# Designing a minibinder against an Aquimarina HEPN domain-containing protein

The target is a HEPN domain-containing protein from Aquimarina.

Target sequence: MKILLLIVTFTFSLGDTVRVEDIREAYKTCSESKEKAEQFYELTQKGLQNKGAIYQAYHGAALALKASFSLNPFSKISYFSKAKKMIDESILSEPDNIELRMIRLSIQTNSPKITGYNKNVEEDKDYIFDNIDKVEDEKLKLYIENFIAQSSIFSD

Starting binder sequence: SEQEEINKEIAKMRDAAAKGEAPEENISKIYDFVEKNLDKLSKSQMQSLAQIYVVLMKPYEKEQQ

Backbone model:
Amino acid sequence: MKILLLIVTFTFSLGDTVRVEDIREAYKTCSESKEKAEQFYELTQKGLQNKGAIYQAYHGAALALKASFSLNPFSKISYFSKAKKMIDESILSEPDNIELRMIRLSIQTNSPKITGYNKNVEEDKDYIFDNIDKVEDEKLKLYIENFIAQSSIFSD
Amino acid sequence: SEQEEINKEIAKMRDAAAKGEAPEENISKIYDFVEKNLDKLSKSQMQSLAQIYVVLMKPYEKEQQ
């Protein structure tokens, strides 16, 4: 028992390695408080050690949340502008990744109008509707379907 | 140069903010400009943009109180 646990922890010891599933779970509640937004920022920052546009996009979402809780104008502009760059570049690198479109849609629909980050809402809505039935990963499909069900922008 | 073009755009934004023109559109332009130039802006240039932002935000700060 103890030897097996040591082997498991050692093989994952690069190992503060963050799984996308952990990020998805944290994303559900990350906006509920400043403390949860900071925890999500730290989690997704560790996630950047992984390759993949999905980790970039979730960290971009964390930066947008960090900007929303910032009182300092310098910090607010810096964090949100970096968030935009990371999310948009992630989609450019993986344009057919439906989860990245869900993330951008989530951020654009919850960001203040004055940020101007609202120009892809219809594009990303259309992409999600056109492609949700093609998602083979049933857990991911359910995750995105729950996002759709909870979002007022998909209501007729 | 690229830095000269950046400074010209900051000066245009400062002038628009001083005139009070379209504050909502000009705030969104700051976000787009910083995104476009993220690795090219000095601390001094970012501070100038933050000052312009503060001027543009004054009407909205009163509404939040």

Every structure and binding outcome discussed here is a computational prediction, not a measurement.

## Step 1: Y31L+E35K

Problem: What is the expected binding outcome of Y31L+E35K, in the binder's second helix?

Solution: Probably greatly diminished binding, with no reliable placement on the target. Y31 originally rests against target I77, F80 and T115, while E35 forms a salt bridge with target K84. Losing the ring and putting lysine beside lysine could both hurt. The starting design remains the incumbent, our best so far.

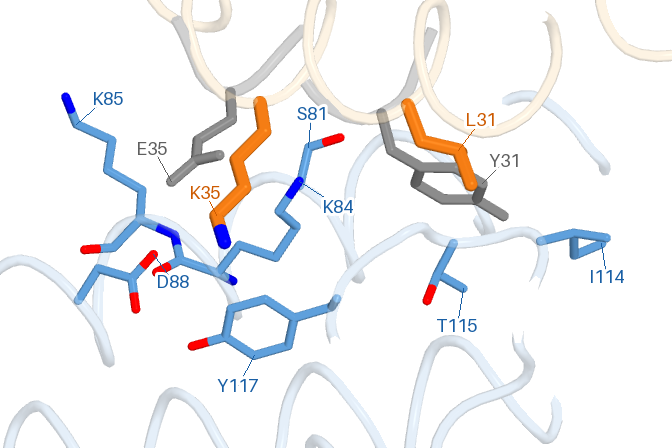
Y31L+E35K laid onto the earlier pose, with old side chains gray, new ones orange, and target residues including S81, K84 and T115 blue. In every panel, a dashed line is a polar contact in that particular model; only those that persist from model to model count as bonds in the text.

## Step 2: D32I+L38I

Problem: Would D32I+L38I be worth keeping?

Solution: No, predicted binding declines, and the docking becomes uncertain. In the incumbent's second helix, D32 pairs with target K84, and L38 lies against target K82 and K85. Isoleucine cannot make that salt bridge, and its branching may fit poorly at 38.

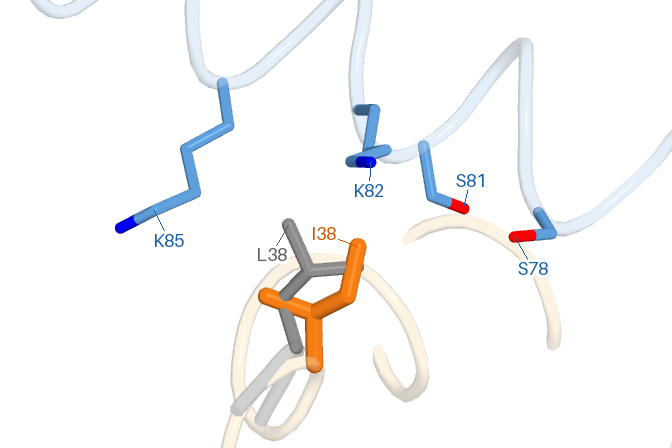
L38I beside target S78, S81, K82 and K85.

## Step 3: E35A

Problem: Does E35A show enhanced affinity over the incumbent?

Solution: Yes, predicted affinity is enhanced. E35 bridges to target K84 but also sits near the negatively charged target D88; alanine simply touches target S81. Relief from repulsion, perhaps with a steadier helix, seems to outweigh the lost bridge. We carry E35A forward.

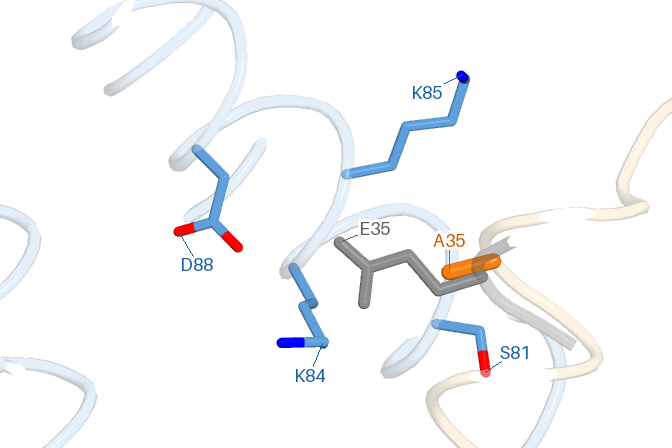
E35A beside target S81, K84, K85 and D88.

## Step 4: Y53L

Problem: Does Y53L, in the third helix, affect binding?

Solution: It seems to: modelled binding weakens sharply. Tyrosine lies against target P73 and I77, whereas the leucine variant finds no convincing position. This nonpolar patch apparently needs the ring's reach or flat face.

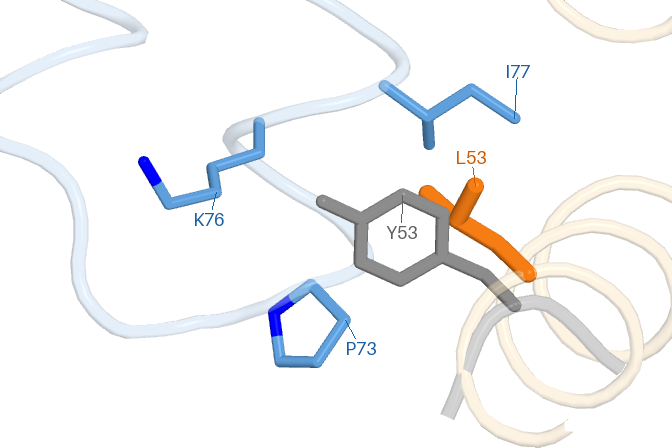
Y53L beside target P73, K76 and I77.

## Step 5: Y31N

Problem: What should we expect from Y31N?

Solution: Probably much weaker binding, with no dependable bound arrangement. Y31 now changes alone, so its importance is clear. Small, polar asparagine presumably cannot cover target I77, F80 and T115 as the ring does.

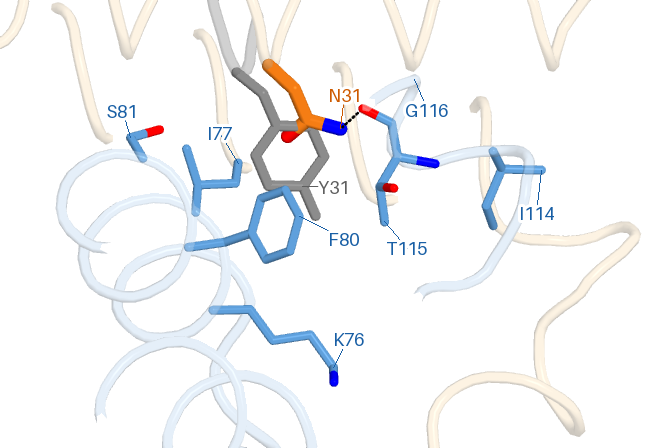
Y31N with target residues including I77, F80 and T115.

## Step 6: Y31F+A35G

Problem: If we adopted Y31F+A35G, would it be worth keeping?

Solution: No, computed binding declines. F31 preserves tyrosine's contacts, including the hydrogen bond from its backbone to target S81. G35 only grazes the target serine that alanine rests on, and binder S28 loses its backbone hydrogen bond with target I114. Glycine may loosen the helix, though the missing tyrosine hydroxyl could also matter.

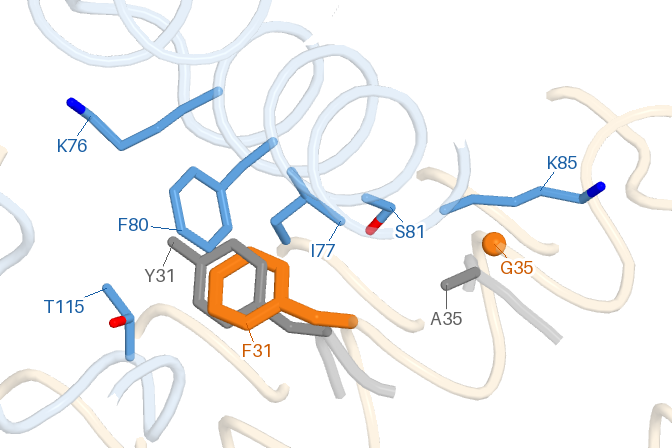
Y31F+A35G with target residues including I77, F80, S81 and K85.

## Step 7: S28D+L49I

Problem: Does S28D+L49I bind more tightly than the incumbent?

Solution: No, predicted affinity is diminished. In the second helix, D28 trades the backbone bond with target I114 for a salt bridge to target K84 and contact with target G116. Binder position 49 hardly reaches the target either way. Elsewhere, some contacts appear, but I30 leaves target I77 and Y53 leaves target P73. That shift may cost more than the bridge earns.

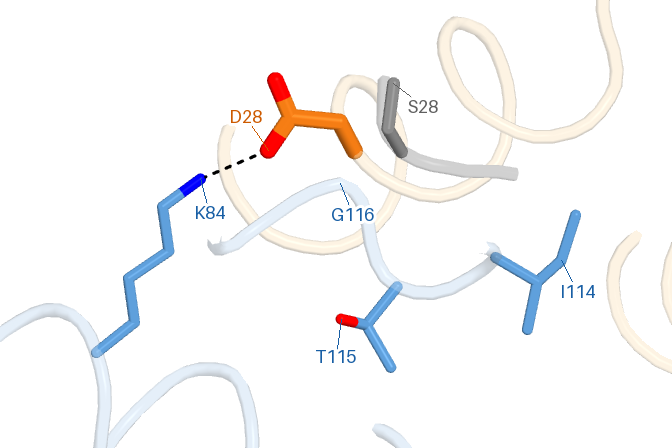
S28D beside target K84, I114, T115 and G116.

## Step 8: E24W+A35L

Problem: Does E24W+A35L alter binding?

Solution: Apparently so: predicted binding falls steeply, and no trustworthy complex emerges. In the incumbent's second helix, E24 meets target I114 and A35 meets target S81. Both replacements are bulkier, so either could crowd the interface.

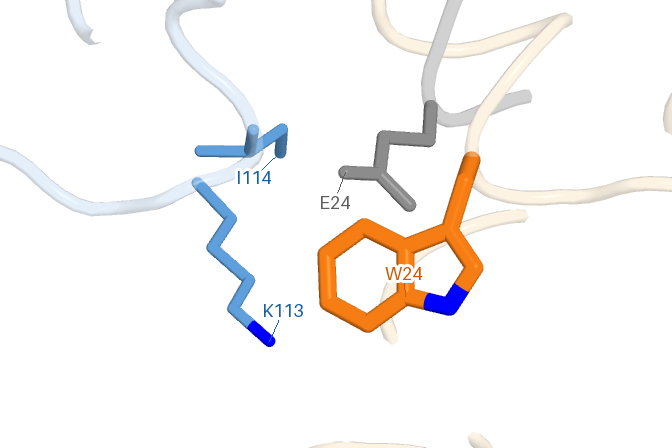
E24W beside target K113 and I114.

## Step 9: D32S+A50R

Problem: What is the likely outcome of D32S+A50R?

Solution: Binding is expected to be far weaker, with the binder's placement unresolved. Serine gives up the D32 salt bridge to target K84. In the third helix, long, charged arginine replaces an alanine nestled against target P73 and F74. Either change could be responsible.

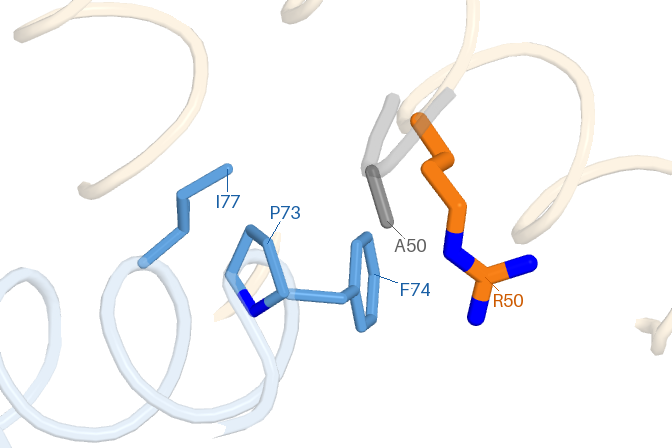
A50R beside target P73, F74 and I77.

## Step 10: Y31F+K43D

Problem: Is Y31F+K43D worth adopting?

Solution: No, modelled binding declines. F31 again retains tyrosine's contacts, while short D43, in the third helix, largely loses lysine's contact with target F74. Both Y31F variants fare worse, which casts suspicion on phenylalanine, but neither isolates it.

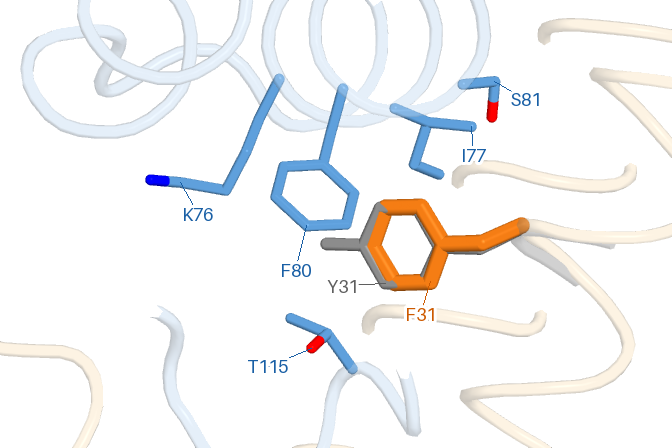
Y31F with target residues including I77, F80 and T115.

## Step 11: S28P+L38M

Problem: Does S28P+L38M enhance affinity over the incumbent?

Solution: Yes, computed affinity is enhanced. P28 gives up serine's backbone bond with target I114 and settles against target T115 and G116. M38 touches target S81 and K82, where leucine touches K82 and K85. Proline's compact ring, methionine's flexibility or both may improve the fit. Both changes join the incumbent.

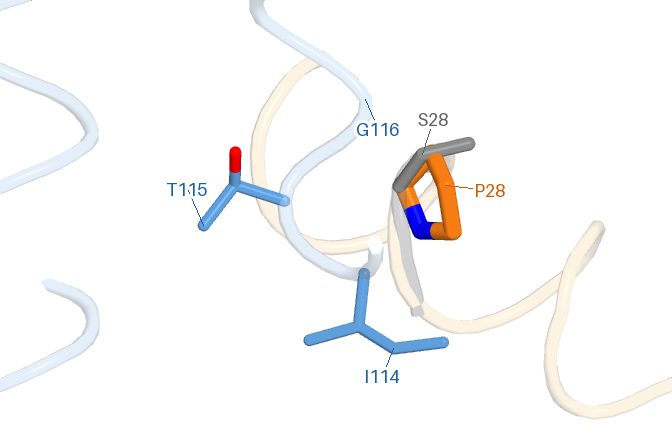
S28P beside target I114, T115 and G116.

## Step 12: K8A+Q47S

Problem: Does K8A+Q47S affect binding?

Solution: It doesn't appear to in the prediction. Binder position 8, in the first helix, has no lasting target contact before or after. In the third helix, Q47 leans on target F74 while serine merely brushes it, suggesting that this contact is dispensable. The incumbent stays.

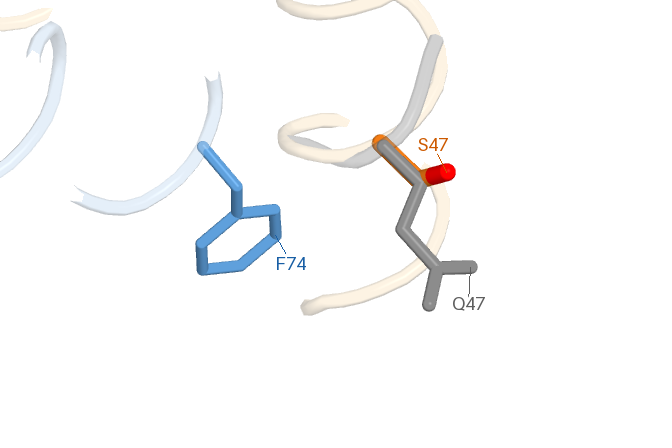
Q47S beside target F74.

## Step 13: L41I

Problem: What binding outcome do we expect from L41I?

Solution: Probably unchanged binding. Neither side chain at this loop position steadily engages the target. Binder M46 gains contact with target I77 as Q47 loses target F74, with no evident net benefit. We keep leucine.

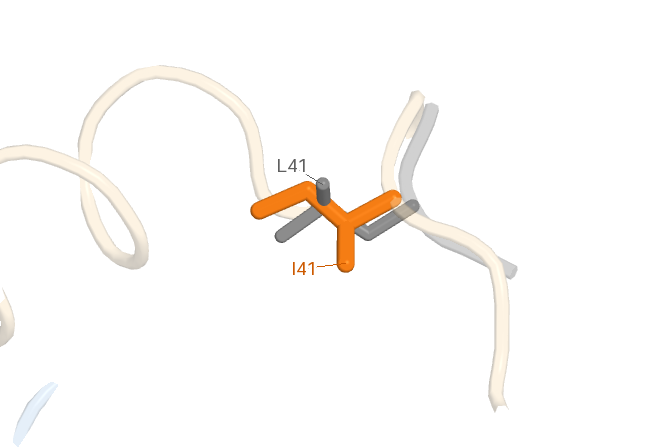
L41I, with no target residue close enough to draw.

## Step 14: Y31H+V34L

Problem: Would Y31H+V34L deserve a place in the design?

Solution: No, predicted binding declines severely, leaving no clear bound position. Histidine offers a smaller, more polar ring to target I77 and F80. Leucine adds bulk one helical turn away, where V34 fits against target I77 and S81. Either might spoil the packing.

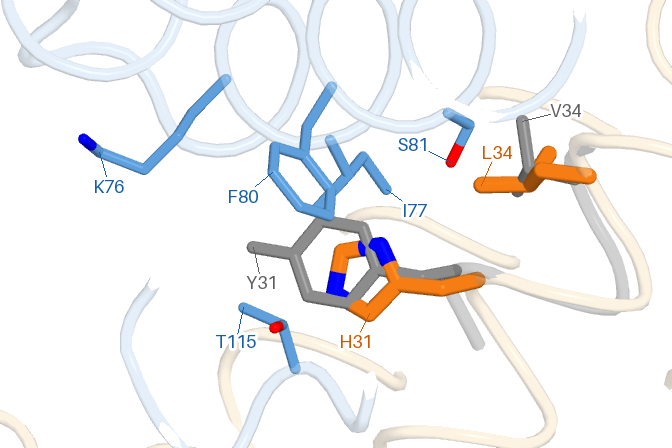
Y31H+V34L with target residues including I77, F80 and S81.

## Step 15: L41I+Q47S

Problem: Does L41I+Q47S improve on the incumbent's affinity?

Solution: No, predicted affinity is comparable, and neither change is kept. I41 still lacks a stable target contact, S47 only skims target F74, and binder M46 picks up target I77. These differences seem peripheral.

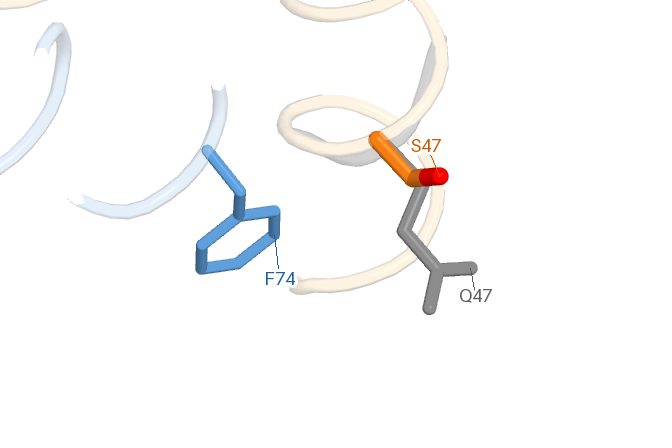
Q47S near target F74.

## Step 16: A22S+Q47S

Problem: Does A22S+Q47S make a difference to binding?

Solution: Apparently not: computed binding is about the same. Binder loop position 22 makes no persistent target contact with either side chain, and reduced contact with target F74 again seems tolerated at 47. The incumbent stands.

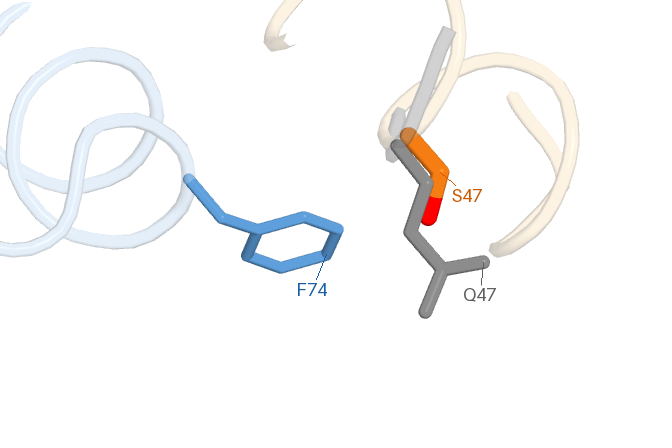
Q47S and target F74.

## Step 17: A22S+P59L

Problem: What is the expected outcome of A22S+P59L?

Solution: Probably improved binding. Neither position steadily touches the target before or after, so contacts do not explain the gain. Replacing proline may stabilize the third helix, but P59L is not tested alone. We carry both forward.

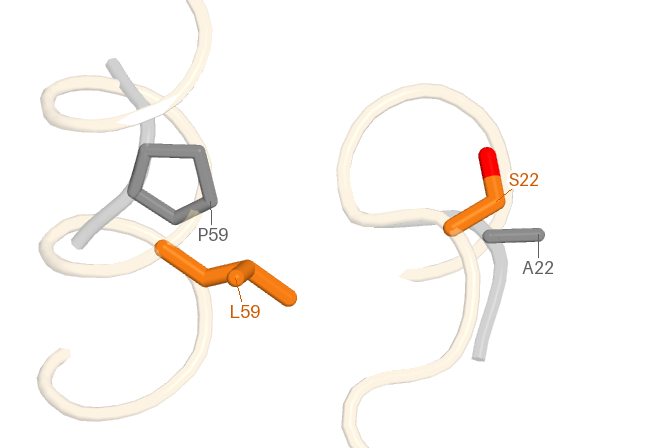
A22S+P59L, with no target residue near enough to show.

## Step 18: E2D+Q47S

Problem: Would E2D+Q47S be worth keeping?

Solution: Not especially; predicted binding barely changes. Neither acid at position 2, in the binder's first helix, holds a target contact, and S47 once more scarcely reaches target F74. We retain the incumbent.

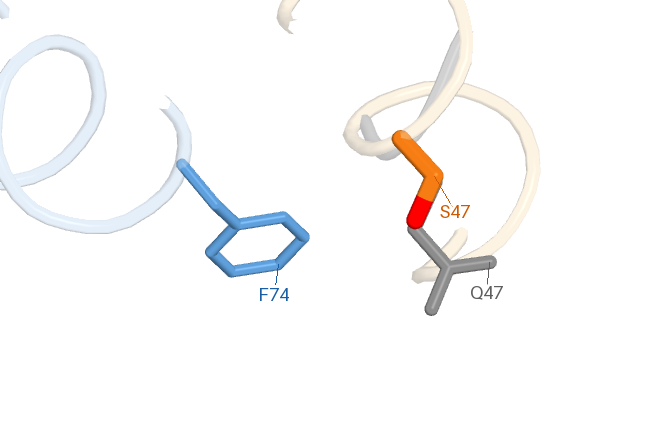
Q47S next to target F74.

## Step 19: A35G+M38K

Problem: Does A35G+M38K show enhanced affinity?

Solution: No, modelled affinity is greatly diminished. Glycine loses most of alanine's packing against target S81 and K84. K38 exchanges methionine's contacts with target S81 and K82 for a hydrogen bond to the backbone of target S78, which binder M46 no longer touches. Poorer packing, a looser helix and positive charge near the target's lysines could all contribute.

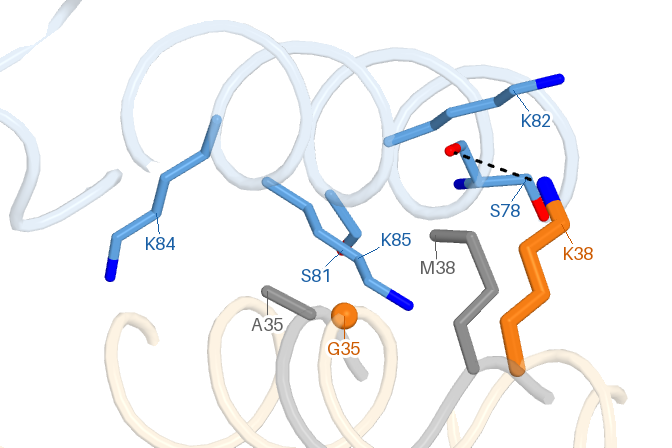
A35G+M38K beside target S78, S81, K82, K84 and K85.

## The final design

The best design carries A22S+S28P+E35A+L38M+P59L. It is predicted to bind far better than the start, through a confidently modelled interface.

Final binder sequence: SEQEEINKEIAKMRDAAAKGESPEENIPKIYDFVAKNMDKLSKSQMQSLAQIYVVLMKLYEKEQQ

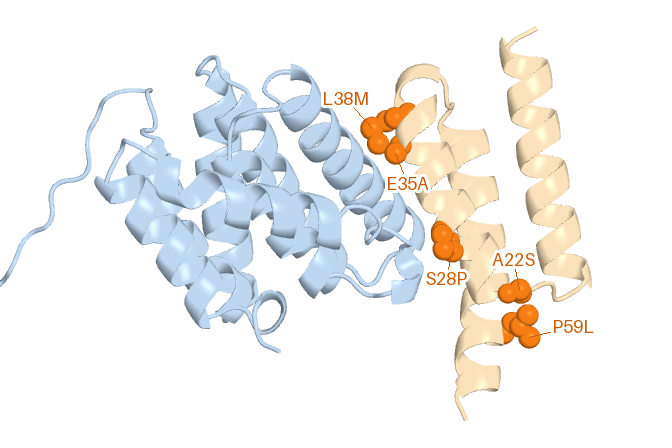
The final complex, with the target pale blue, the binder pale orange and side chains that differ from the start as orange spheres.

## What does this target want?

The predictions favor nonpolar coverage of target P73, F74, I77 and F80 by the binder's second and third helices. Tyrosines at binder positions 31 and 53 have the clearest support, since Y31N and Y53L each do great harm alone. Alanine is preferred to glutamate at 35, near target D88.

Paired changes give less certain guidance. They favor proline at 28 against the target's I114 to G116 stretch, aspartate at 32 facing target K84, methionine at 38, and compact nonpolar residues at 34 and 50. Away from the interface, binder S22 and L59 are favored together, while positions 2, 8, 41 and 47 seem to tolerate the changes tried.

The predictions argue against shrinking either key tyrosine and, more tentatively, against glycine or bulk at 35, positive charge at 35, 38 or 50, and trading snug packing for a new salt bridge or hydrogen bond.